Student: How does a binder cover a patch of greasy side chains while also suiting the charges and exposed backbone around it? That is the problem at this site on a Fido domain-containing protein from Gammaproteobacteria.

The target is: MTIHFISAEEIVRFHDRLLQVTPGITGMPDPGRAEALMYRVLNKYEYEGVNDIWLLAAMHLLAIARGHIFNDGNKRTALFITLLFLKRNGIDVAANPAFVEMTVNAAAGRLTLEEIAAQLRA

The starting minibinder, 67 residues long, is: MKKKVKFYAGFFKMHIAFDGKEYSKEELKELRKRFVSLLFEYFGSPETKKITLEELIELIDKEMEKQ

This is the structural model for those sequences.
Amino acid sequence: MTIHFISAEEIVRFHDRLLQVTPGITGMPDPGRAEALMYRVLNKYEYEGVNDIWLLAAMHLLAIARGHIFNDGNKRTALFITLLFLKRNGIDVAANPAFVEMTVNAAAGRLTLEEIAAQLRA
Amino acid sequence: MKKKVKFYAGFFKMHIAFDGKEYSKEELKELRKRFVSLLFEYFGSPETKKITLEELIELIDKEMEKQ
């Protein structure tokens, strides 16, 4: 019943580690953006009654992929964190190459939260 | 263990797909080692205590060679 969310600190830490293993342009254009984006996801759960784990996962993906938290690696971070969120909440989703296209399309604004949730569930 | 190996291999495939660069076999092996080590930090579990990180990387290399 308790949903375990991903913190802004965890997102930044994963991204920093990602850039240590694959070169990219470092930096965060707005240091507070990760916290703001994750607070919005939490508010959907706490105050708007969104309890569907798949919709909450889709919200993590979309927020991070479109949020411009980092100069580089936003899409990879978004997908990784989304799968980590699901795993932390007891849901093992097999890594699927189709999720690359899903994440690109989500970042481009081509998918709704419901469409993202459906692809994660499939 | 097969399920865990496929998880890591799939994640590595996604990582390379996002990068969009072409790599030599030697470069891919080194990148895979580094990336799996990162994933192990976040997705490691009690069952991975039964093998070393190096053994896990070798299993993943075998899985990737099946392509």
């Amino acid at each position: 019943m308790t949903i375990h969310f991903i913190s802004a600190e965890e997102i930044v830490r994963f991204h920093d580690r990602l850039l240590q293993v694959t070169p990219g342009i470092t930096g965060m254009p707005d240091p507070g953006r990760a916290e703001a984006l994750m607070y919005r996801v939490l508010n959907k759960y706490e105050y708007e009654g969104v309890n569907d784990i798949w919709l909450l996962a889709a919200m993590h993906l979309l927020a991070i992929a479109r949020g411009h938290i980092f100069n580089d690696g936003n899409k990879r971070t978004a997908l990784f964190i989304t799968l980590l969120f699901l795993k932390r909440n007891g849901i093992d989703v097999a890594a699927n190459p189709a999720f690359v296209e899903m994440t690109v399309n989500a970042a481009a604004g081509r998918l709704t939260l419901e469409e993202i949730a459906a692809q994660l569930r499939a | 263990m097969k399920k865990k190996v496929k998880f890591y291999a799939g994640f590595f495939k996604m990582h390379i797909a996002f990068d969009g660069k072409e790599y030599s076999k030697e470069e891919l092996k080194e990148l895979r080692k580094r990336f799996v080590s990162l994933l192990f930090e976040y997705f490691g579990s009690p069952e991975t205590k039964k093998i070393t990180l190096e053994e896990l990387i070798e299993l993943i290399d075998k899985e990737m060679e099946k392509q």

Tutor: It has to match both shape and chemistry, here using two helices and nearby loops. Every structure and effect on binding we discuss is computed, not measured.

Student: What does the first trial, F11Y with F18L, do?

Tutor: Both sit in the binder's first helix, where F11 rests on target F80, and F18 on target K75 and V104. The modelled interface improves greatly, and this becomes the working design. Y11 touches target F80 and L83 and hydrogen-bonds to the target's backbone, while the new leucine settles among target K75, R76, L79, V100 and T103. An added polar anchor and a better fit are both plausible reasons, but their shares cannot be separated.

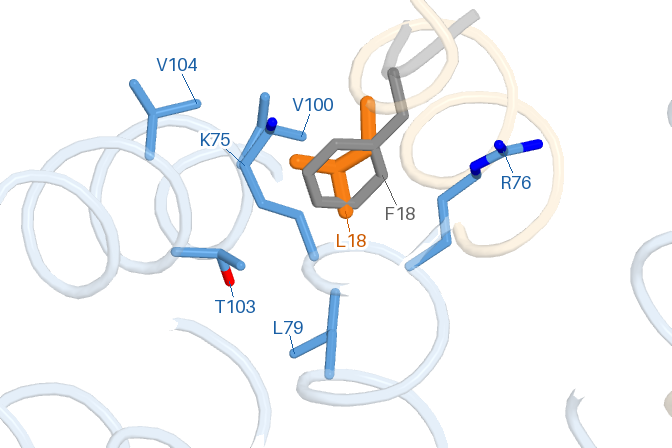
F18L beside target K75, L79, V100 and V104, with the old side chain gray, the new one orange and target residues blue. Throughout, dashed lines are the polar contacts of just the one model drawn; only those that persist from model to model count as bonds in the text.

Student: What about F7K with G44P?

Tutor: F7, in the first helix, lies against target A94 and A95; the loop residue G44 has no lasting partner. Predicted binding is improved, so both mutations are kept. Binder K7 and K4 form salt bridges with target D92, and the backbone of P44 hydrogen-bonds to target K87. Charge pairing may help, as may proline's stiffening of the loop.

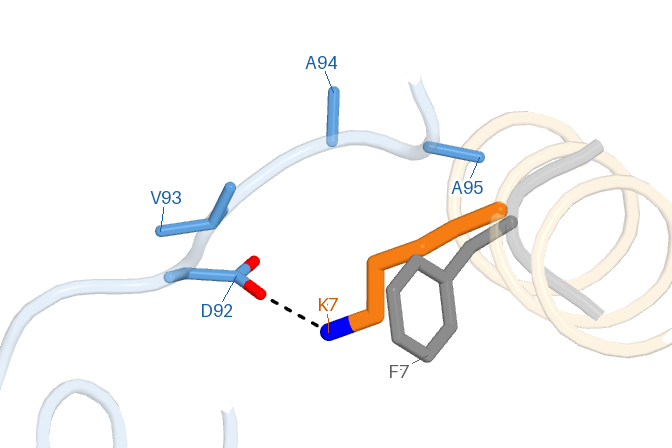
F7K with target D92, V93, A94 and A95.

Student: And Y11M?

Tutor: In the working design, Y11 touches target F80, L83 and A95 and hydrogen-bonds to the backbone of V93. Predicted binding is essentially unchanged, and tyrosine stays. Methionine retains only target F80, but binder K7 picks up a bond to the V93 backbone, which may compensate.

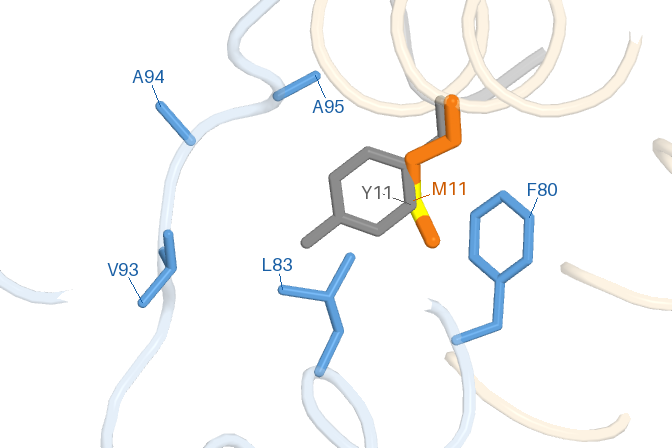
Y11M with target F80, L83, V93 and A95.

Student: What happens with L31I, in the second helix?

Tutor: L31 leans on target T22. The modelled interface improves, and I31 joins the working design. It reaches target V21 as well as T22, while binder R34 shifts its hydrogen bond from the backbone of target Q20 to that of V21. Branching closer to the main chain probably suits this spot.

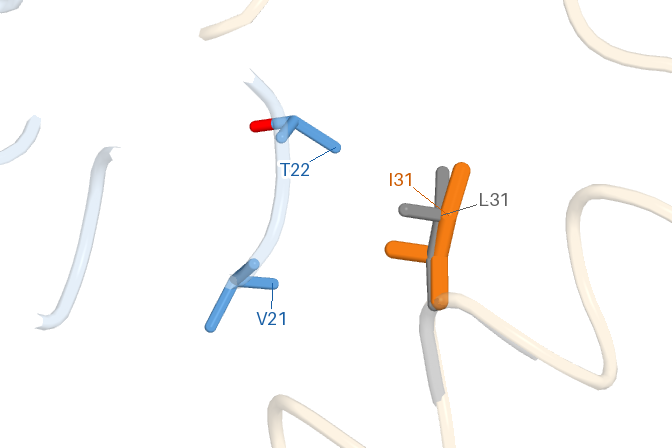
L31I beside target V21 and T22.

Student: How do E41R and Y42V fare together?

Tutor: On the second helix, E41 forms a salt bridge with target R17, and Y42 rests against target F14. Predicted binding is sharply reduced, so neither is kept. R41 puts a positive charge beside target R17, while V42 touches target F14 and L84. Repulsion and loss of the aromatic ring could both contribute.

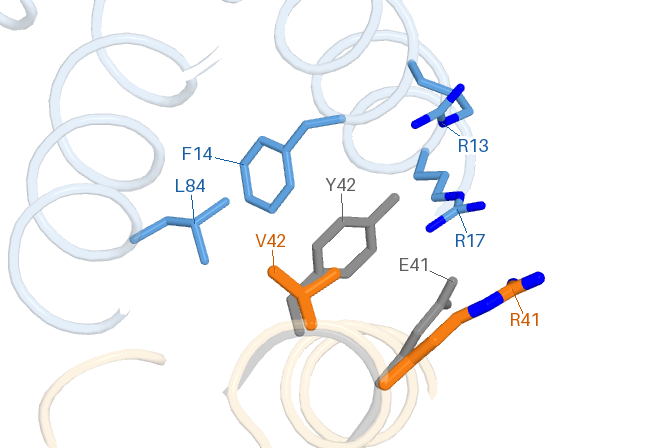
E41R and Y42V with target R13, F14, R17 and L84.

Student: What does H15W do in the first helix?

Tutor: H15 contacts target V21, R76 and F80 and hydrogen-bonds to T22. The modelled interface holds about level, and histidine remains. Tryptophan additionally reaches target F14 and L18 but gives up the hydrogen bond, and binder D19 and Y23 no longer lie against target T22. The gains and losses seem to cancel.

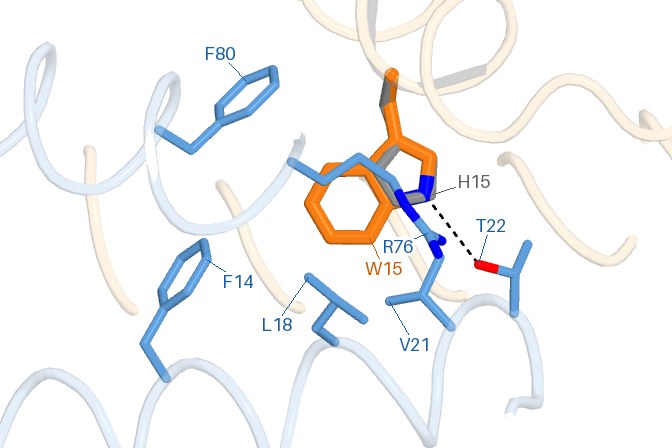
H15W among target F14, L18, V21, T22, R76 and F80.

Student: And Y42S on its own?

Tutor: This removes the ring that meets target F14. The modelled interface deteriorates, and the mutation is dropped. Serine still touches F14, which suggests that a small polar side chain cannot replace a broad aromatic face simply by being in contact.

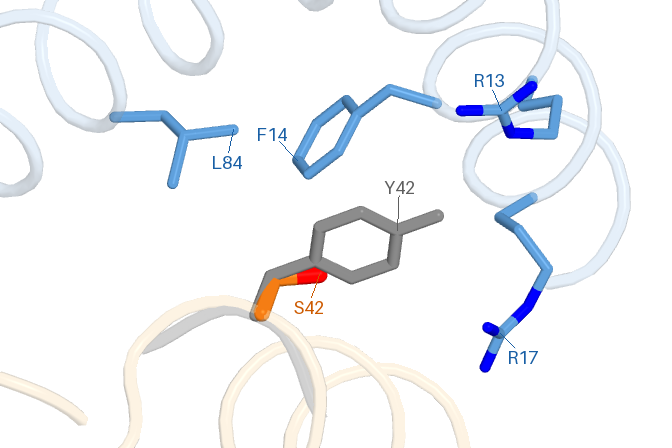
Y42S with target R13, F14, R17 and L84.

Student: What about Y42L?

Tutor: Again the starting point is tyrosine against target F14. Predicted binding is greatly reduced, so tyrosine stays. Leucine also touches F14, but binder F43 loses that residue and binder L38 loses target L18. Leucine's shape may disturb the neighboring packing; hydrophobicity alone appears insufficient here.

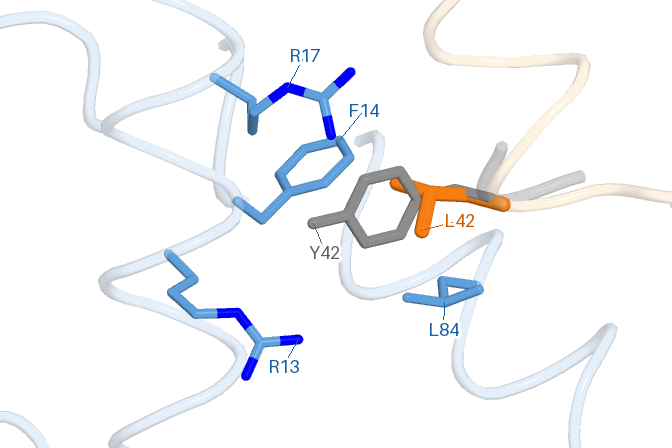
Y42L with target R13, F14, R17 and L84.

Student: What comes of D19P with F43P?

Tutor: D19, in the first helix, hydrogen-bonds to target T22 and pairs with R76. The binder's loop residue F43 nestles among target F14, L83, L84 and K87. The modelled interface deteriorates severely, and both are rejected. The variant cannot be placed reliably on the target, so its contacts are unknown. Proline could distort the helix, deprive the loop of a large hydrophobic anchor, or both.

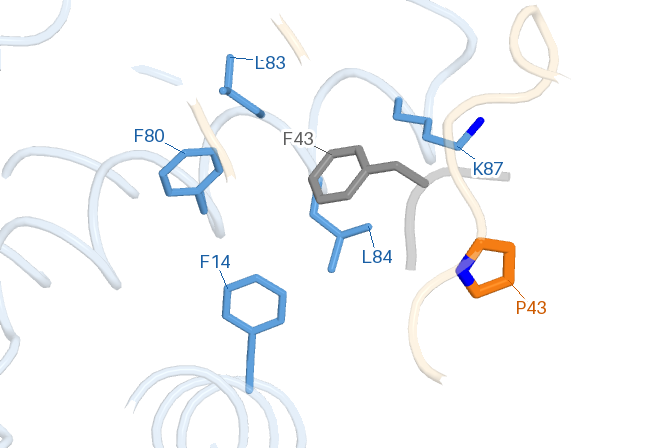
F43P, laid onto the earlier design's pose, with target F14, F80, L83, L84 and K87.

Student: How does I31W compare?

Tutor: I31 sits against target V21 and T22. Predicted binding is reduced, and isoleucine is retained. Tryptophan keeps both partners and adds target P23, yet binder R34 moves its hydrogen bond back to target Q20, and D19 stops packing against target T22. The bulky ring probably nudges its neighbors out of place.

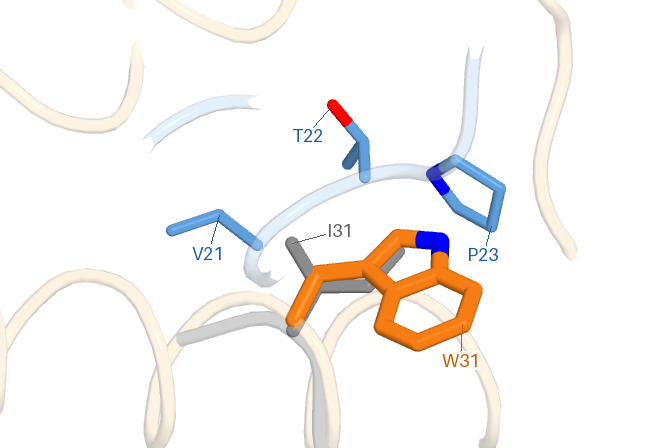
I31W beside target V21, T22 and P23.

Student: What about K7E with K21N?

Tutor: K7 pairs with target D92 and touches A94, while binder K21, in a loop, hydrogen-bonds to the backbone of target P23. Predicted binding is about the same, and the working design stands. E7 only grazes the target, N21 has no stable contact, and binder K4 also loses its bridge to D92. The contacts do not explain why these losses cost so little.

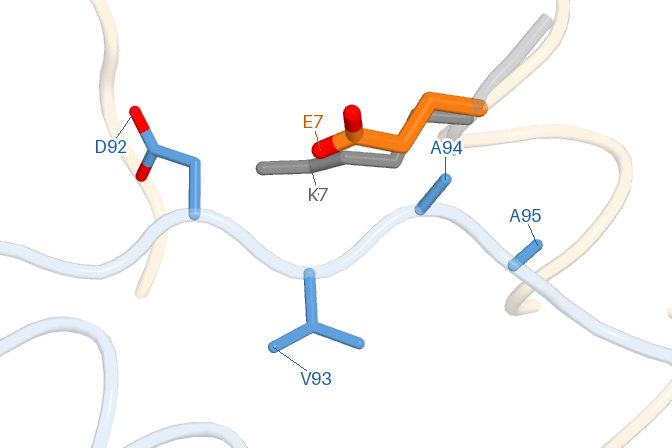
K7E with target D92, V93, A94 and A95.

Student: And S37W, on the second helix?

Tutor: S37 only brushes target R17. The modelled interface is effectively unchanged, so serine stays. Tryptophan makes similarly marginal contact, suggesting that this position offers little target surface to bury.

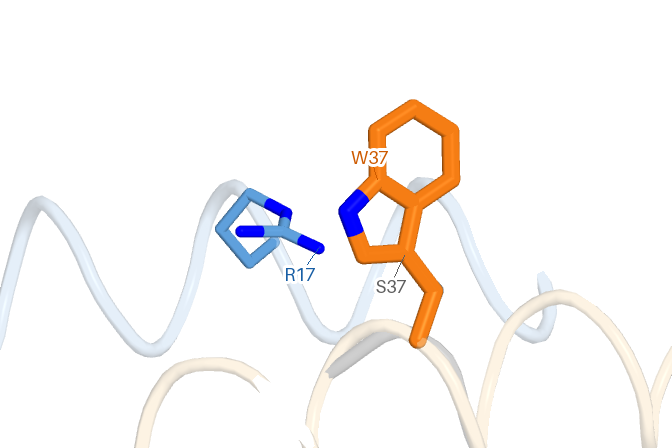
S37W near target R17.

Student: What happens when R34W accompanies Y42I?

Tutor: R34 lies against target V21 and hydrogen-bonds to its backbone; Y42 meets target F14. There is a large reduction in predicted binding, and neither is carried forward. W34 touches V21 without the bond, I42 contacts target F14 and L84, and binder H15 loses its hold on target V21 and T22. The result fits a preference for tyrosine at 42, though W34 may share the blame.

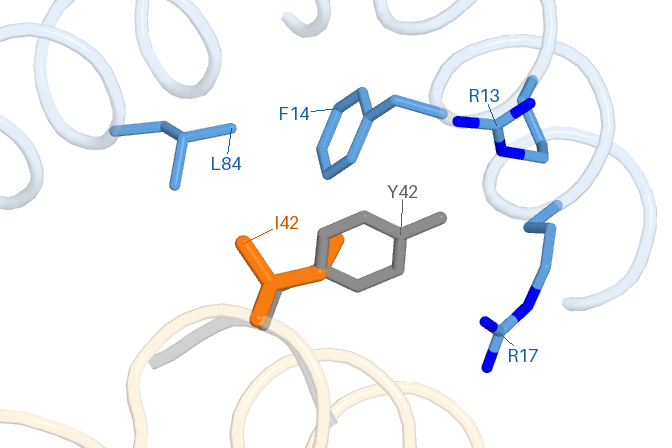
Y42I with target R13, F14, R17 and L84.

Student: How about K4L with M14Q, both in the first helix?

Tutor: K4 bridges to target D92, and M14 spreads across target L79, A95, N96, F99 and V100. Predicted binding stays about level, leaving the working design as it is. L4 finds no steady partner. Q14 keeps target A95 and V100 and hydrogen-bonds to the backbone of N96, perhaps offsetting the lost packing.

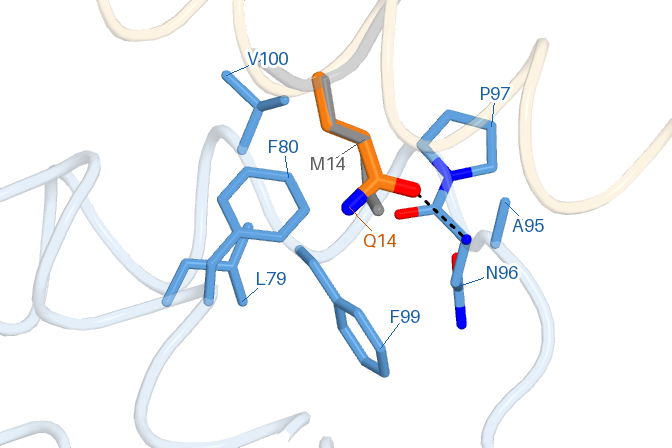
M14Q among target L79, A95, N96, F99 and V100.

Student: What does E41D do?

Tutor: E41 is the salt-bridge partner of target R17. The modelled interface is much the same, and glutamate stays. Aspartate makes the same bridge despite being a carbon shorter, so charge seems to matter more than reach.

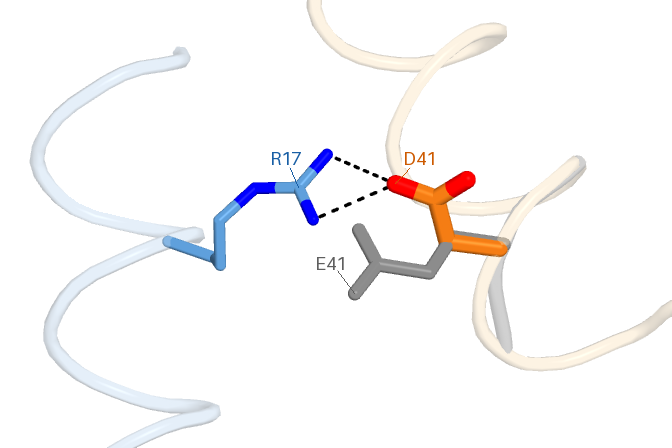
E41D beside target R17.

Student: And D19N with Y23F?

Tutor: D19 engages target T22 and R76, while Y23, in a binder loop, rests on T22. Predicted binding is roughly unchanged, and neither is adopted. N19 hydrogen-bonds to both target residues, and F23 still touches T22. A neutral amide can apparently stand in for the acid, and the tyrosine hydroxyl looks dispensable, at least in this pairing.

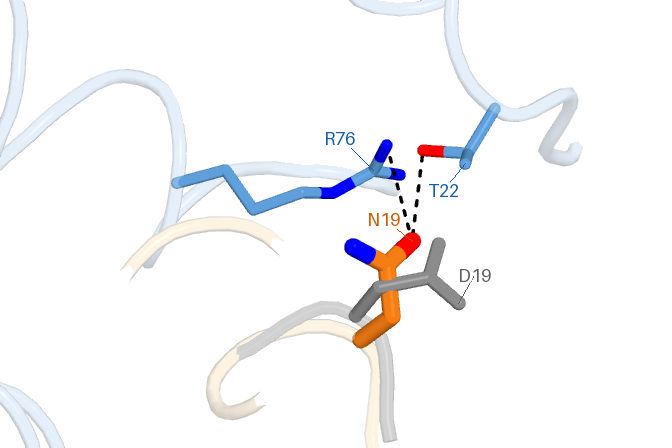
D19N with target T22 and R76.

Student: What follows from F35W with F43D?

Tutor: F35, in the second helix, contacts target V21 and F80; F43 covers target F14, L83, L84 and K87. The modelled interface deteriorates greatly, and the pair is discarded. W35 keeps the same partners, but D43 trades all that packing for a salt bridge with K87. Binder P44 loses its bond to that lysine, and binder K4 and K7 come near its like charge. Placing an acid on a greasy patch is a likely cause, although this trial does not isolate it.

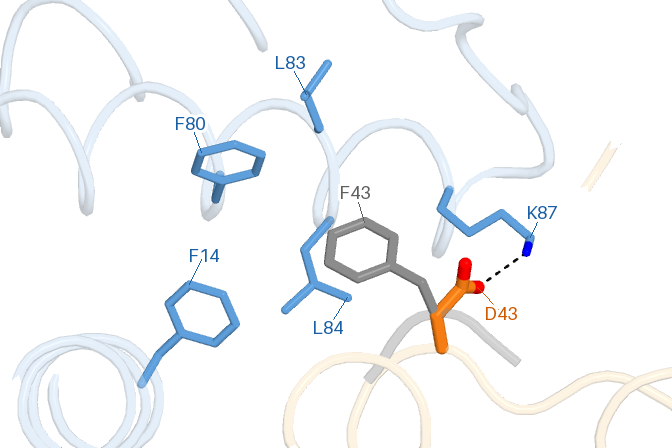
F43D with target F14, F80, L83, L84 and K87.

Student: What about K7V with F43M?

Tutor: K7 engages target D92 and A94, and F43 occupies that same largely hydrophobic patch. Predicted binding shows no real change, so neither is kept. V7 loses the salt bridge and scarcely reaches the target, while M43 lies against target F80, L83, L84 and K87. A long, flexible nonpolar side chain can probably do the ring's job here.

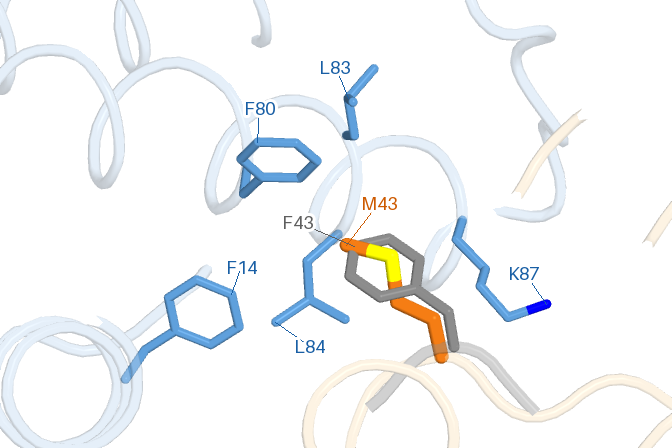
F43M with target F14, F80, L83, L84 and K87.

Student: Which design comes out best overall?

Tutor: The working design carrying F7K, F11Y, F18L, L31I and G44P, though several variants roughly match it. Its predicted binding is greatly improved over the start, and its interface is modelled with confidence.

Its sequence is: MKKKVKKYAGYFKMHIALDGKEYSKEELKEIRKRFVSLLFEYFPSPETKKITLEELIELIDKEMEKQ

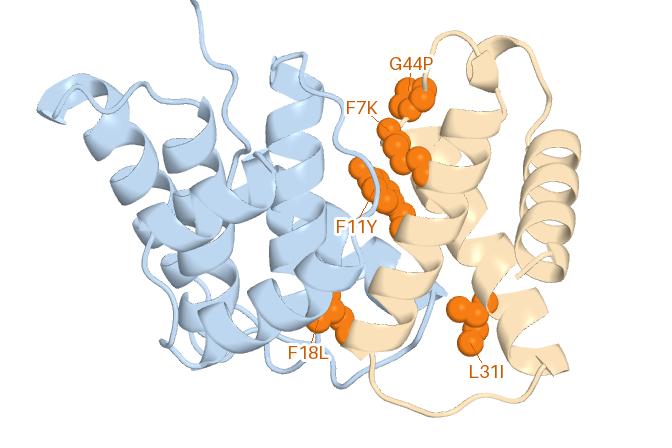
The whole final complex, with the target pale blue, the binder pale orange and side chains that differ from the start as orange spheres.

Student: So what does this target want from a binder?

Tutor: The predictions favor a well-fitted hydrophobic center. Binder Y11, M14 and L18 cover the surface around target L79, F80 and V100, with methionine tolerated at 11 and glutamine at 14. Binder F35 and L38 extend the packing toward target V21 and F14. Isoleucine is preferred at binder position 31, tyrosine at 42, and a sizeable nonpolar residue, phenylalanine or methionine, at 43.

Around that center, they favor an acid at binder position 41 facing target R17, and hydrogen-bonding groups at 19 and 34. K7 and P44 help as a pair, although the salt bridges to target D92 appear expendable. The predictions argue against tryptophan at 31 and serine or branched aliphatic residues at 42. Less certainly, since these come from paired mutations, they also disfavor a positive charge at 41, an acid at 43, and proline at 19 or 43.